# Side-chain replacements in a nanobody against an SRPBCC family protein

Target, an SRPBCC family protein from Alphaproteobacteria (possibly a single domain): MAAAAARSTSPFEIRHAVTIAAPPEAVFDYVTNPKSWPEWLPSSHALECDDRPMGFGDTFHEHWSTRSGPVDLDWLVIACDRPLLWIGLTQTSFMGPVVVHYTFEAVDDGTRFTRILRNPARPKPPTAEMIERMSTEAELGLGNIKRIVERR

Starting nanobody: EVQLQASGGGFVQPGGSLRLSCAASGATSSDAKVGWFRQAPGKEREFVSAIDVGDPSKHYYADSVKGRFTISRDNSKNTVYLQMNSLRAEDTATYYCAWIDYLFPYVEYEYWGQGTQVTVSS

The two are predicted to dock like this:
């Protein structure tokens, strides 16, 4: 029995982007305030945090009601360079480390917001069905961010 | 492939106690989440309790069982227990355990055991 085979991982990364007609600071301050997450994510989320953007070293707690029951996530902001970059990390015993990486690029008429989700220690690759569902939900969430921020 | 064995069901009077066990075989992972669900005849399956096996400080209960049920795991992390105290007639159901060992953003239980019957009756 090869111990090295039991330690194999299938690192996974997916990214989605949207162009938002607003300054990078406005997009940044909205999406990095975790109180906003229930407004744009399609499933039920509750956040325990101050009502403000989270900065480097800040922690916050997320209660996520999935189709398969509750999940509690403890987040740490591991990088923050307003209004360009924000990286959150949550470590779980059953999901491994999960990294959410936001970038904000000024463009002619607003901001190109990119959301990158990384699972660097994923034990097996996601299925094609999982990837399609991830992309559908991510595009819905990005569309919600765009709609909400642009109405302000 | 992970196989799950749920056991410990039985008949008990109201106010009594039972301890359910969920034992995993085939593959072992310290990075797992285990859930208990129940289904009464004619009803939808419902969430009861869950525990993150690698971090047992992360545990969860449905409101209907808080204060009465306790989830825990053994030191090997291959067995999860559900201690059910102060049982009521409403707790009568087939109880299922389910196991997950894959990543965000989809937290769906991947492996399901056979059920064990719990009957609470006078």
């Amino acid at each position: 029995m090869a111990a090295a085979a039991a330690r194999s991982t299938s690192p996974f990364e997916i990214r989605h982007a949207v162009t938002i007609a607003a300054p990078p600071e406005a997009v940044f301050d909205y999406v990095t305030n975790p109180k906003s997450w229930p407004e744009w994510l399609p499933s039920s989320h509750a956040l325990e945090c101050d009502d403000r953007p989270m900065g480097f070293g800040d922690t916050f707690h997320e209660h996520w009601s999935t189709r398969s029951g509750p999940v509690d996530l403890d987040w740490l902001v591991i990088a923050c360079d307003r209004p360009l970059l924000w990286i959150g990390l949550t470590q779980t015993s059953f999901m491994g480390p999960v990294v959410v990486h936001y970038t904000f690029e000024a463009v002619d008429d607003g901001t190109r917001f990119t959301r990158i989700l990384r699972n660097p220690a994923r034990p097996k690759p996601p299925t094609a069905e999982m990837i399609e569902r991830m992309s559908t939900e991510a595009e819905l969430g990005l569309g919600n961010i765009k709609r909400i921020v642009e109405r302000r | 492939e992970v196989q799950l064995q749920a056991s410990g069901g039985g008949f008990v009077q109201p106010g009594g106690s039972l301890r359910l066990s969920c034992a995993a075989s085939g593959a072992t992972s310290s990075d797992a989440k285990v859930g208990w669900f129940r289904q009464a005849p004619g009803k939808e399956r419902e969430f009861v309790s869950a525990i993150d096996v690698g971090d047992p400080s992360k545990h969860y209960y449905a409101d209907s069982v808080k204060g009465r049920f306790t989830i825990s795991r053994d030191n090997s992390k291959n067995t999860v227990y559900l201690q059910m105290n102060s049982l009521r007639a409403e707790d009568t159901a087939t109880y299922y355990c389910a196991w997950i060992d894959y990543l965000f953003p989809y937290v769906e239980y991947e492996y399901w055991g056979q059920g064990t019957q719990v009957t609470v009756s006078s």

In the starting model, the binder's CDR3 lay against target W64, L73, V98 and L117 and the helix bearing R133 and M134, and formed salt bridges to target R67 and K124. Binder K33 and D52 met target F94, while framework F47 and Y60 covered target P70.

All structures and changes in binding were computed, and none was measured. Numbering is sequential along each chain, without an antibody scheme. Each mutant was built on the baseline, the best design so far, and compared with it.

## 1. G54A/D101K/E110D

G54 in CDR2 grazed target S93. In CDR3, D101 lay near target K124, and E110 formed a salt bridge with it. The mutant showed a large predicted loss and had no reliable pose. A lysine at 101 may have repelled target K124, and the shorter acid at 110 may have fallen short of it.

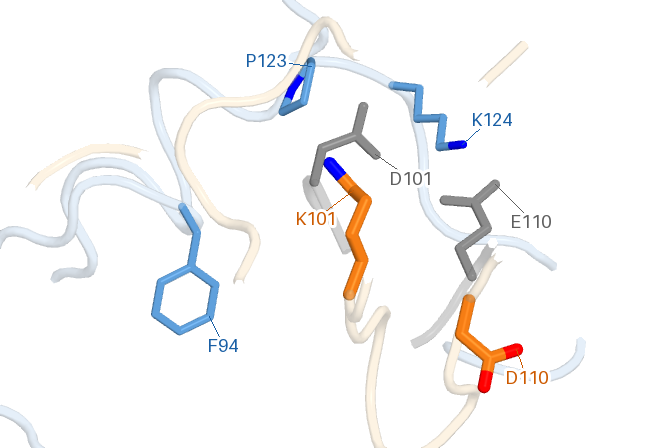
D101K and E110D overlaid on the baseline pose near target F94, P123 and K124, with old side chains gray, new ones orange and target residues blue. In every panel, a dashed line is a polar contact in that particular model; the discussion ignores those that don't recur across predictions.

## 2. G54P/L103H/Y109V

G54 skirted target S93, L103 brushed target M95, N119 and R122, and Y109 rested on target S68. Predicted binding was greatly reduced. No dependable pose emerged, so a stiffened CDR2 and altered CDR3 packing were only possible explanations.

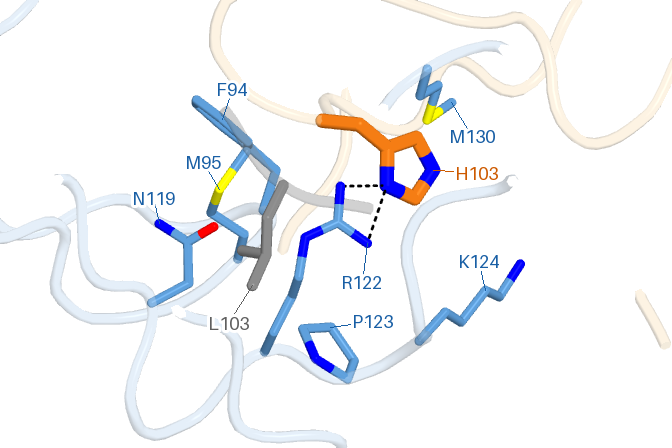
L103H among target F94, M95, N119 and R122.

## 3. D31S/G54Y/Y102P/Y106L

D31 in CDR1 and G54 bordered target S93, and Y102 lightly met target F94, M95, R122 and M130. Y106 packed against target R133, M134 and E137. This mutant was far inferior by the score, and its placement was uncertain. Removing both aromatic rings and constraining the backbone with proline may have disrupted CDR3.

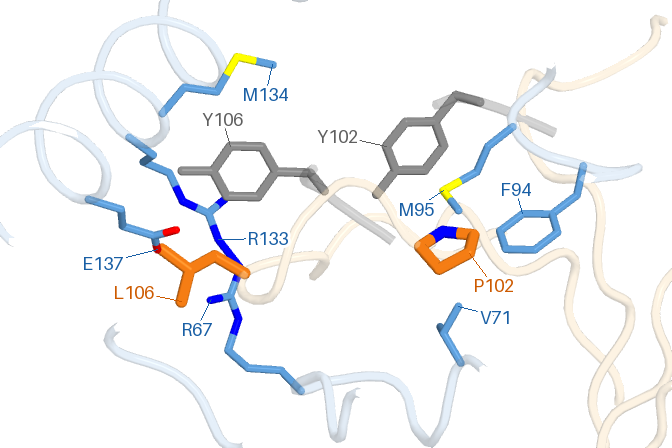
Y106L and Y102P overlaid on the baseline pose near target F94, M95, R133 and M134.

## 4. Y106H/E108Q/E110D

Y106 lay along the target helix, while E108 and E110 paired with target R67 and K124, respectively. The result was a predicted loss. In a shifted pose, H106 met target L41 and W64, Q108 hydrogen-bonded to target S68 and R133, and D110 found no lasting partner. The missing salt bridges plausibly contributed, as did binder F104 leaving target W64 and L73.

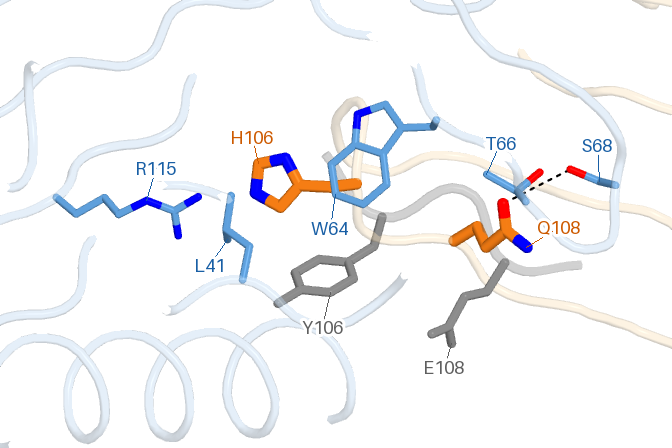
Y106H and E108Q near target L41, W64 and S68, with the old binder overlaid on the new pose.

## 5. I100V/D101E/L103A

In CDR3, I100 had no stable target contact, D101 was close to target K124, and L103 glanced off target M95, N119 and R122. Predicted binding improved, and this mutant became the baseline.

A103 packed against target F94 and formed a backbone-to-backbone hydrogen bond with it, as did binder D31. Binder Y102 reached target P123, while V100 and E101 made little or no contact. The smaller side chain at 103 may have let the loop settle closer, though it was not tested alone.

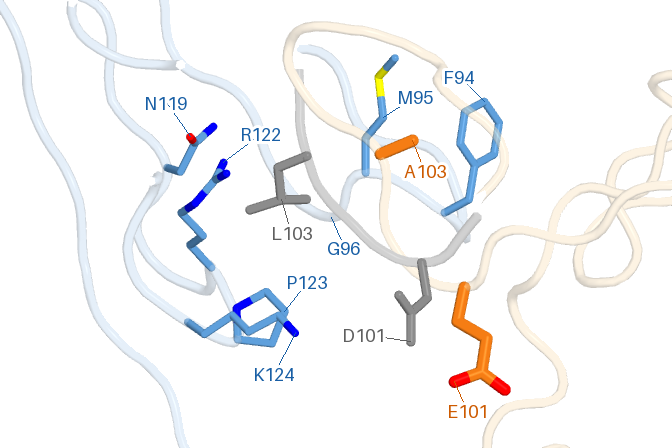
L103A and D101E near target F94, M95, R122 and K124.

## 6. D31L/E108D/E110L

D31 formed a salt bridge with target R7 and backbone hydrogen bonds with target S93 and F94. E108 now paired with target R133, and E110 had no regular partner. A large predicted gain followed, and all three replacements were carried forward.

The pose shifted, placing L31 on target M95 and G96, a nonpolar patch suited to leucine. D108 bridged target R67 and R133 and hydrogen-bonded to target S68, while L110 only skimmed that loop. Binder A32 bonded to the target F94 backbone, and binder K58 gave up target D72 and D74. The new packing and arginine pairing probably outweighed the lost contacts.

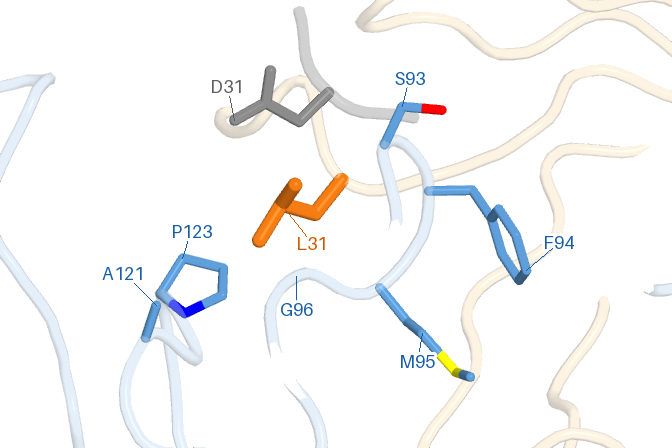
D31L beside target F94, M95 and G96, with the old binder overlaid on the new pose.

## 7. A103Q/Y106R/Y111F

A103 now touched target M134 and made a backbone hydrogen bond to target N119. Y106 contacted target W64, E137 and R133, and Y111 grazed target K124. Predicted binding fell sharply, with no trustworthy pose. Glutamine may have crowded position 103, or arginine may have been unwelcome near target R133.

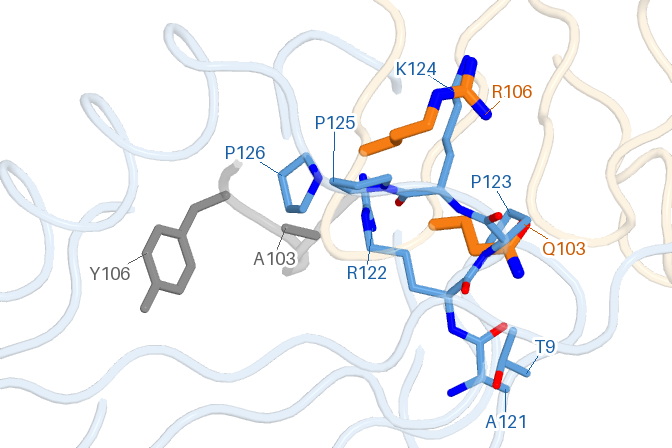
Y106R and A103Q overlaid on the baseline pose, with target A121, R122, P123 and K124.

## 8. S30R/Y102W/F104L/D108Q

S30 in CDR1 lay near target S93. Y102 packed against target V71, F94 and M95, F104 against target V98 and L117, and D108 bridged target R67 and R133. The mutant was far inferior by the score.

W102 and L104 still found hydrophobic partners, but R30 sat beside the like charge of target R7, and Q108 traded the arginines for target T66. Binder K33 and F47 also lost target P70. Repulsion and a loosened interface were both plausible causes.

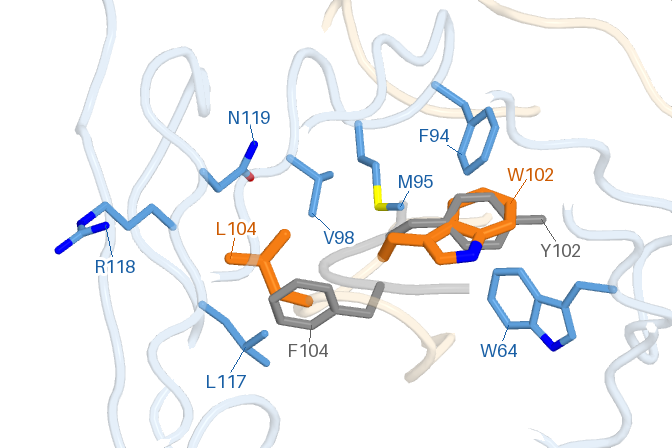
Y102W and F104L among target W64, F94, M95, V98 and L117.

## 9. A32Y/A103W/Y109N

A32 in CDR1 bonded to the target F94 backbone, A103 met target N119 and M134, and Y109 lay on target E129 and M130. The predicted loss was large. Y32 packed against target F94 and M95 without the backbone bond, W103 reached target R122, P126 and M130, and N109 made only faint contact. Binder Y102 and P105 lost target M95, suggesting that the added bulk displaced existing packing.

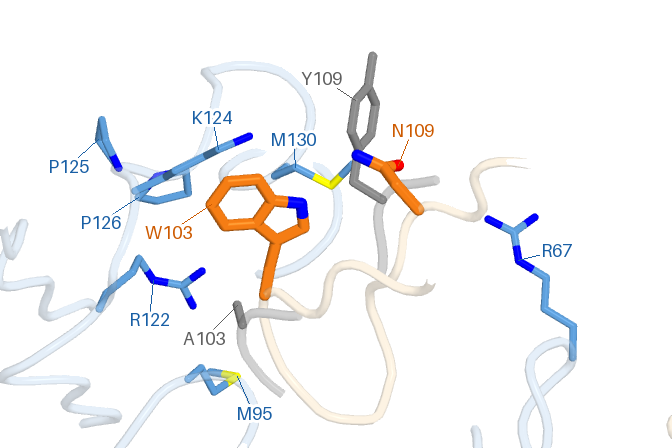
A103W and Y109N near target R122, P126 and M130.

## 10. D55E/V100T/Y109R

D55 in CDR2 and V100 lightly touched target S93 and S68, respectively, and Y109 covered target E129 and M130. Predicted binding was much reduced. E55 remained peripheral, although T100 hydrogen-bonded to target S68 and R109 paired with target E129. These polar gains apparently could not offset the contacts CDR1 lost with target F94, G96 and P123.

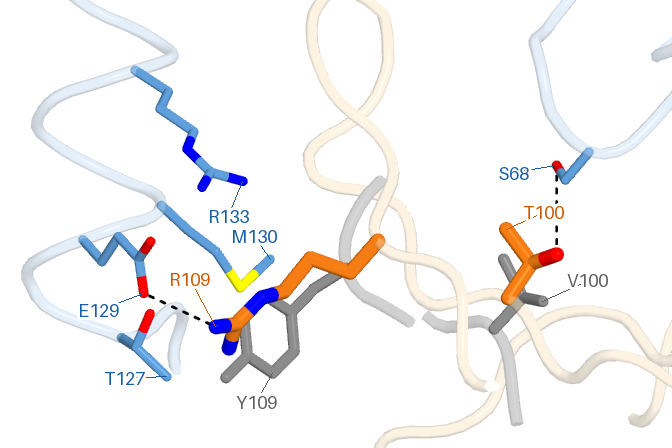
Y109R and V100T near target S68, E129 and M130.

## 11. K33R/V100I/Y106E/Y109E

K33 in CDR1 hydrogen-bonded to the target P70 backbone and lay against target F94, and V100 grazed target S68. Y106 met target W64, R133 and E137, and Y109 met target E129 and M130. The mutant was superior by the score and became the baseline.

R33 kept the lysine's contacts, and the restored I100 packed against target S68. E106 lay against target S43, W64 and T66, E109 retained target M130, and binder F104 moved from target V98 to W64. Closer packing may have helped, as may added negative charge near a basic surface, though neither glutamate formed a salt bridge.

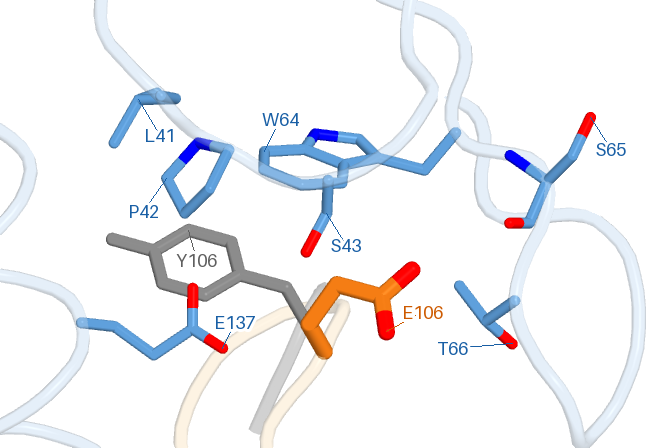
Y106E beside target S43, W64 and T66.

## 12. R33G/D55G/Y102I

R33 held target P70 and F94, and D55 bordered target S93. Y102 packed against target F94 and M95, with a backbone hydrogen bond to target R122. A large predicted loss resulted, and no pose could be assigned with confidence. Stripping the long side chain and the ring that both met target F94 was a likely cause.

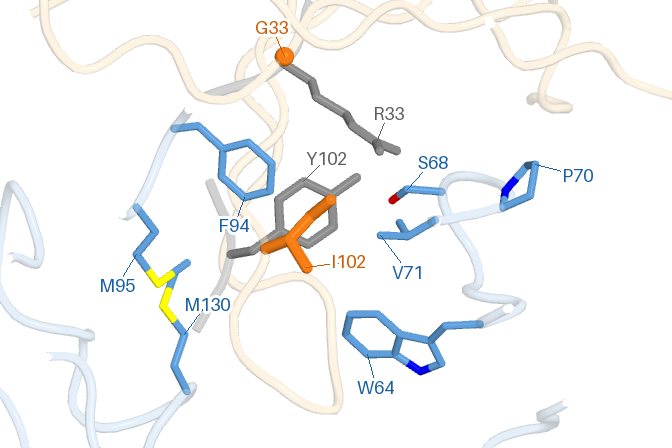
Y102I and R33G near target P70, F94 and M95.

## 13. G54A/D55S/D108N

G54 and D55 sat at the edge of target S93, while D108 bonded to target R67, S68 and R133. Predicted binding was essentially unchanged, and the baseline was kept. A54 and S55 stayed peripheral. N108 lost the salt bridges but retained hydrogen bonds to target S68 and R133, suggesting that a short polar side chain mattered more here than charge.

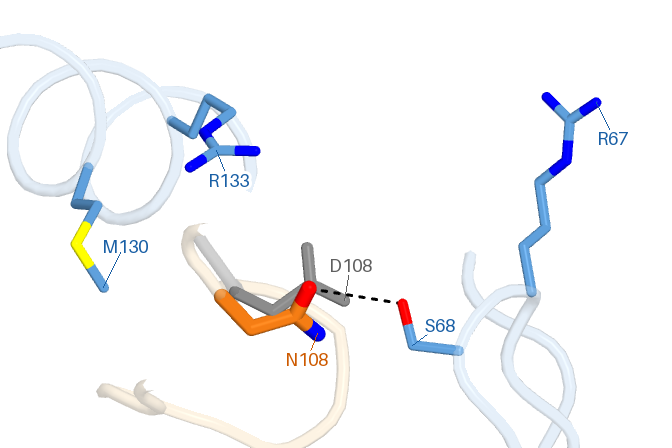
D108N beside target R67, S68 and R133.

## 14. A32L/K58F/P105Y

A32 bonded to the target F94 backbone, K58 in CDR2 grazed target S93, and P105 nestled against target W64, V71 and M95. By the score, the mutant was far inferior. L32 lost the backbone bond, F58 lay on target S93, and Y105 reached a different patch around target L41, R115 and M134. Binder F104 left target W64, so the tyrosine's extensive contacts may have cost CDR3 its fit.

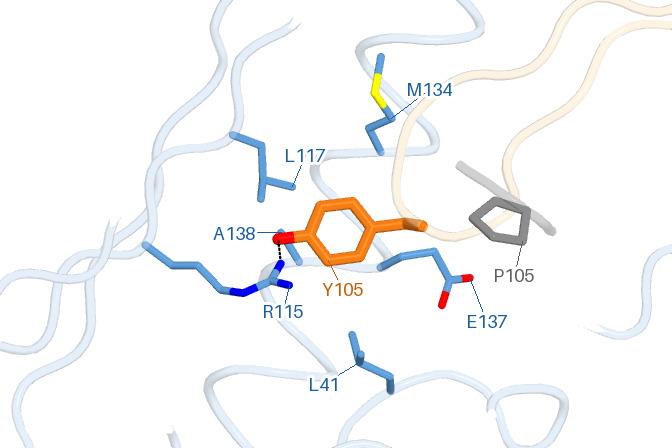
P105Y among target L41, R115, L117 and M134, with the old binder overlaid on the new pose.

## 15. G54N/Y102N/L110A

G54 bordered target S93, Y102 contacted target F94, M95 and R122, and L110 skimmed target R67 and S68. Predicted binding was reduced. N54 packed against target S93 and N102 kept the tyrosine's partners, but A110 lost contact and binder D108 lost its bonds to target R67. Asparagine probably covered the hydrophobic patch less well than the ring had.

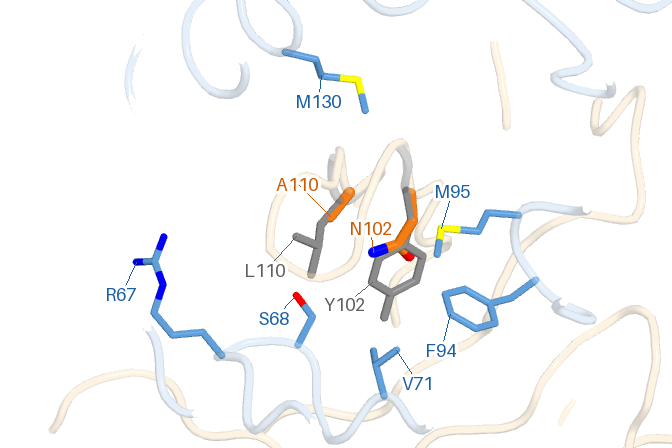
Y102N and L110A near target R67, S68, F94 and M95.

## 16. Y102L/A103L/Y111R

Y102 lay on target F94 and M95, A103 on target M134, and Y111 near target K124. The outcome was a predicted loss. L102 no longer reached target M95, and R111 approached the like-charged target K124. L103 added contacts with target F12, R122, P126 and M130, but binder F104 lost target W64, perhaps because the larger neighbor displaced it.

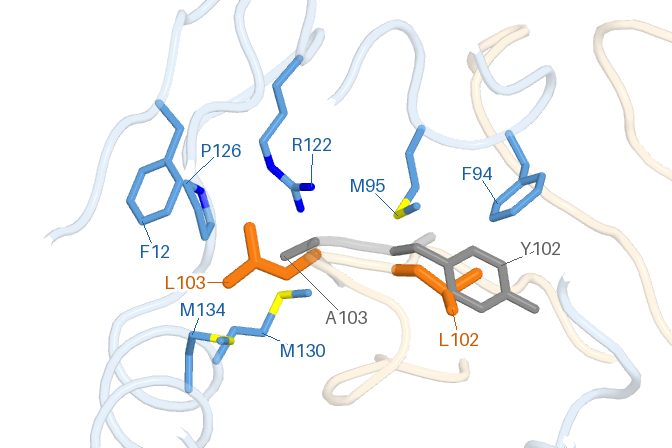
A103L and Y102L among target F12, F94, M95, M130 and M134.

## 17. R33Q/A103F/P105D

R33 held target P70 and F94, A103 touched target M134, and P105 packed against target W64, V71 and M95. This mutant was inferior by the score. Q33 lost the bond to target P70, and F103 occupied the same patch as L103 had. D105 hydrogen-bonded to target S43 and H45 but came close to the acidic target E137. Repulsion there and the departure of binder F104 from target W64 may both have contributed.

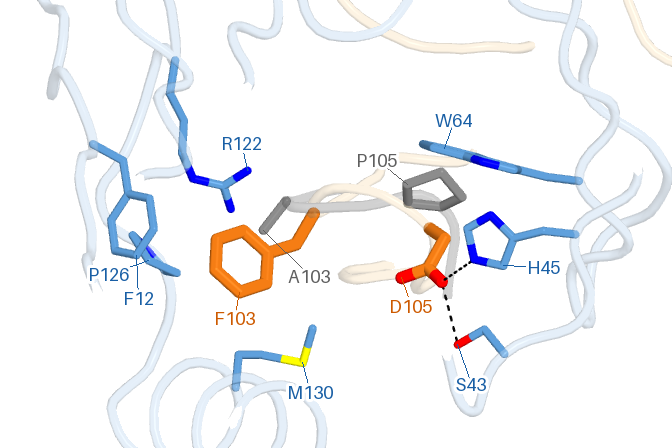
A103F and P105D near target F12, S43, H45, W64 and M130.

## 18. A32T/D108G/Y111N

A32 bonded to the target F94 backbone, D108 engaged target R67, S68 and R133, and Y111 grazed target K124. Predicted binding dropped steeply. T32 touched target F94 without the backbone bond, G108 and N111 had no lasting partners, and binder L31 left target M95 and G96. The mutant appeared to have loosened its hold through both CDR1 and CDR3.

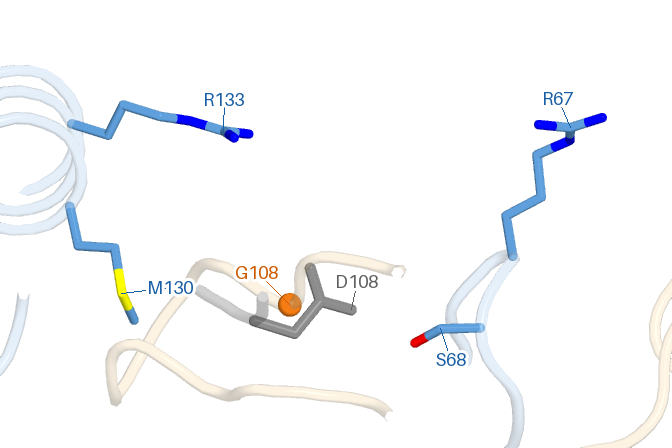
D108G beside target R67, S68 and R133.

## What the predictions favored

The best design was mutant 11, which was far superior to the start by the score and had a confidently modelled interface. It carried D31L/K33R/D101E/L103A/Y106E/E108D/Y109E/E110L.

Final nanobody: EVQLQASGGGFVQPGGSLRLSCAASGATSSLARVGWFRQAPGKEREFVSAIDVGDPSKHYYADSVKGRFTISRDNSKNTVYLQMNSLRAEDTATYYCAWIEYAFPEVDELYWGQGTQVTVSS

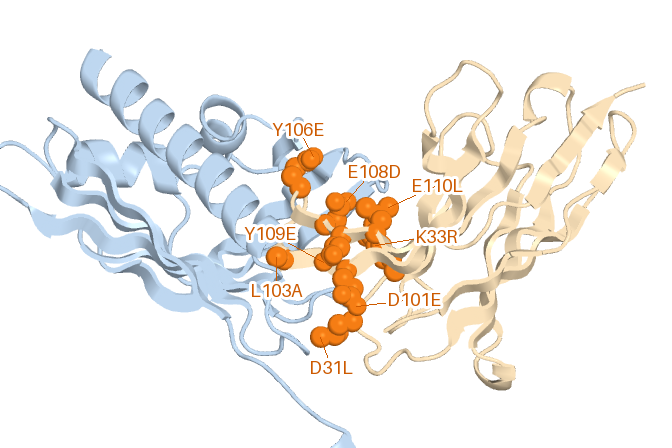
The final complex, with the target pale blue, the binder pale orange and side chains that differ from the start shown as orange spheres.

Because replacements always came in groups, preferences at single positions remained inferences. Around target F94, M95 and G96, the predictions favored a nonpolar side chain at binder position 31, a backbone-bonded alanine at 32 and tyrosine at 102. A long basic residue at 33 also reached the target P70 backbone, beside framework F47 and Y60.

In CDR3, they favored a small residue at 103, followed by F104 and P105 against target W64, L117 and V71, with V107 on target M130 and M134. Position 108 suited a short polar side chain, aspartate or asparagine, facing target S68 and R133. Glutamates fitted at 106 and 109, and at 101, which paired with target K124 in the final model.

The predictions disfavored mutants with added bulk at binder 32 or 103, replacements of Y102 or P105, glycine at 33 or 108, or positive charge near target R7 or K124. New contacts were generally a poor trade when they displaced the binder from target W64, F94 or M95.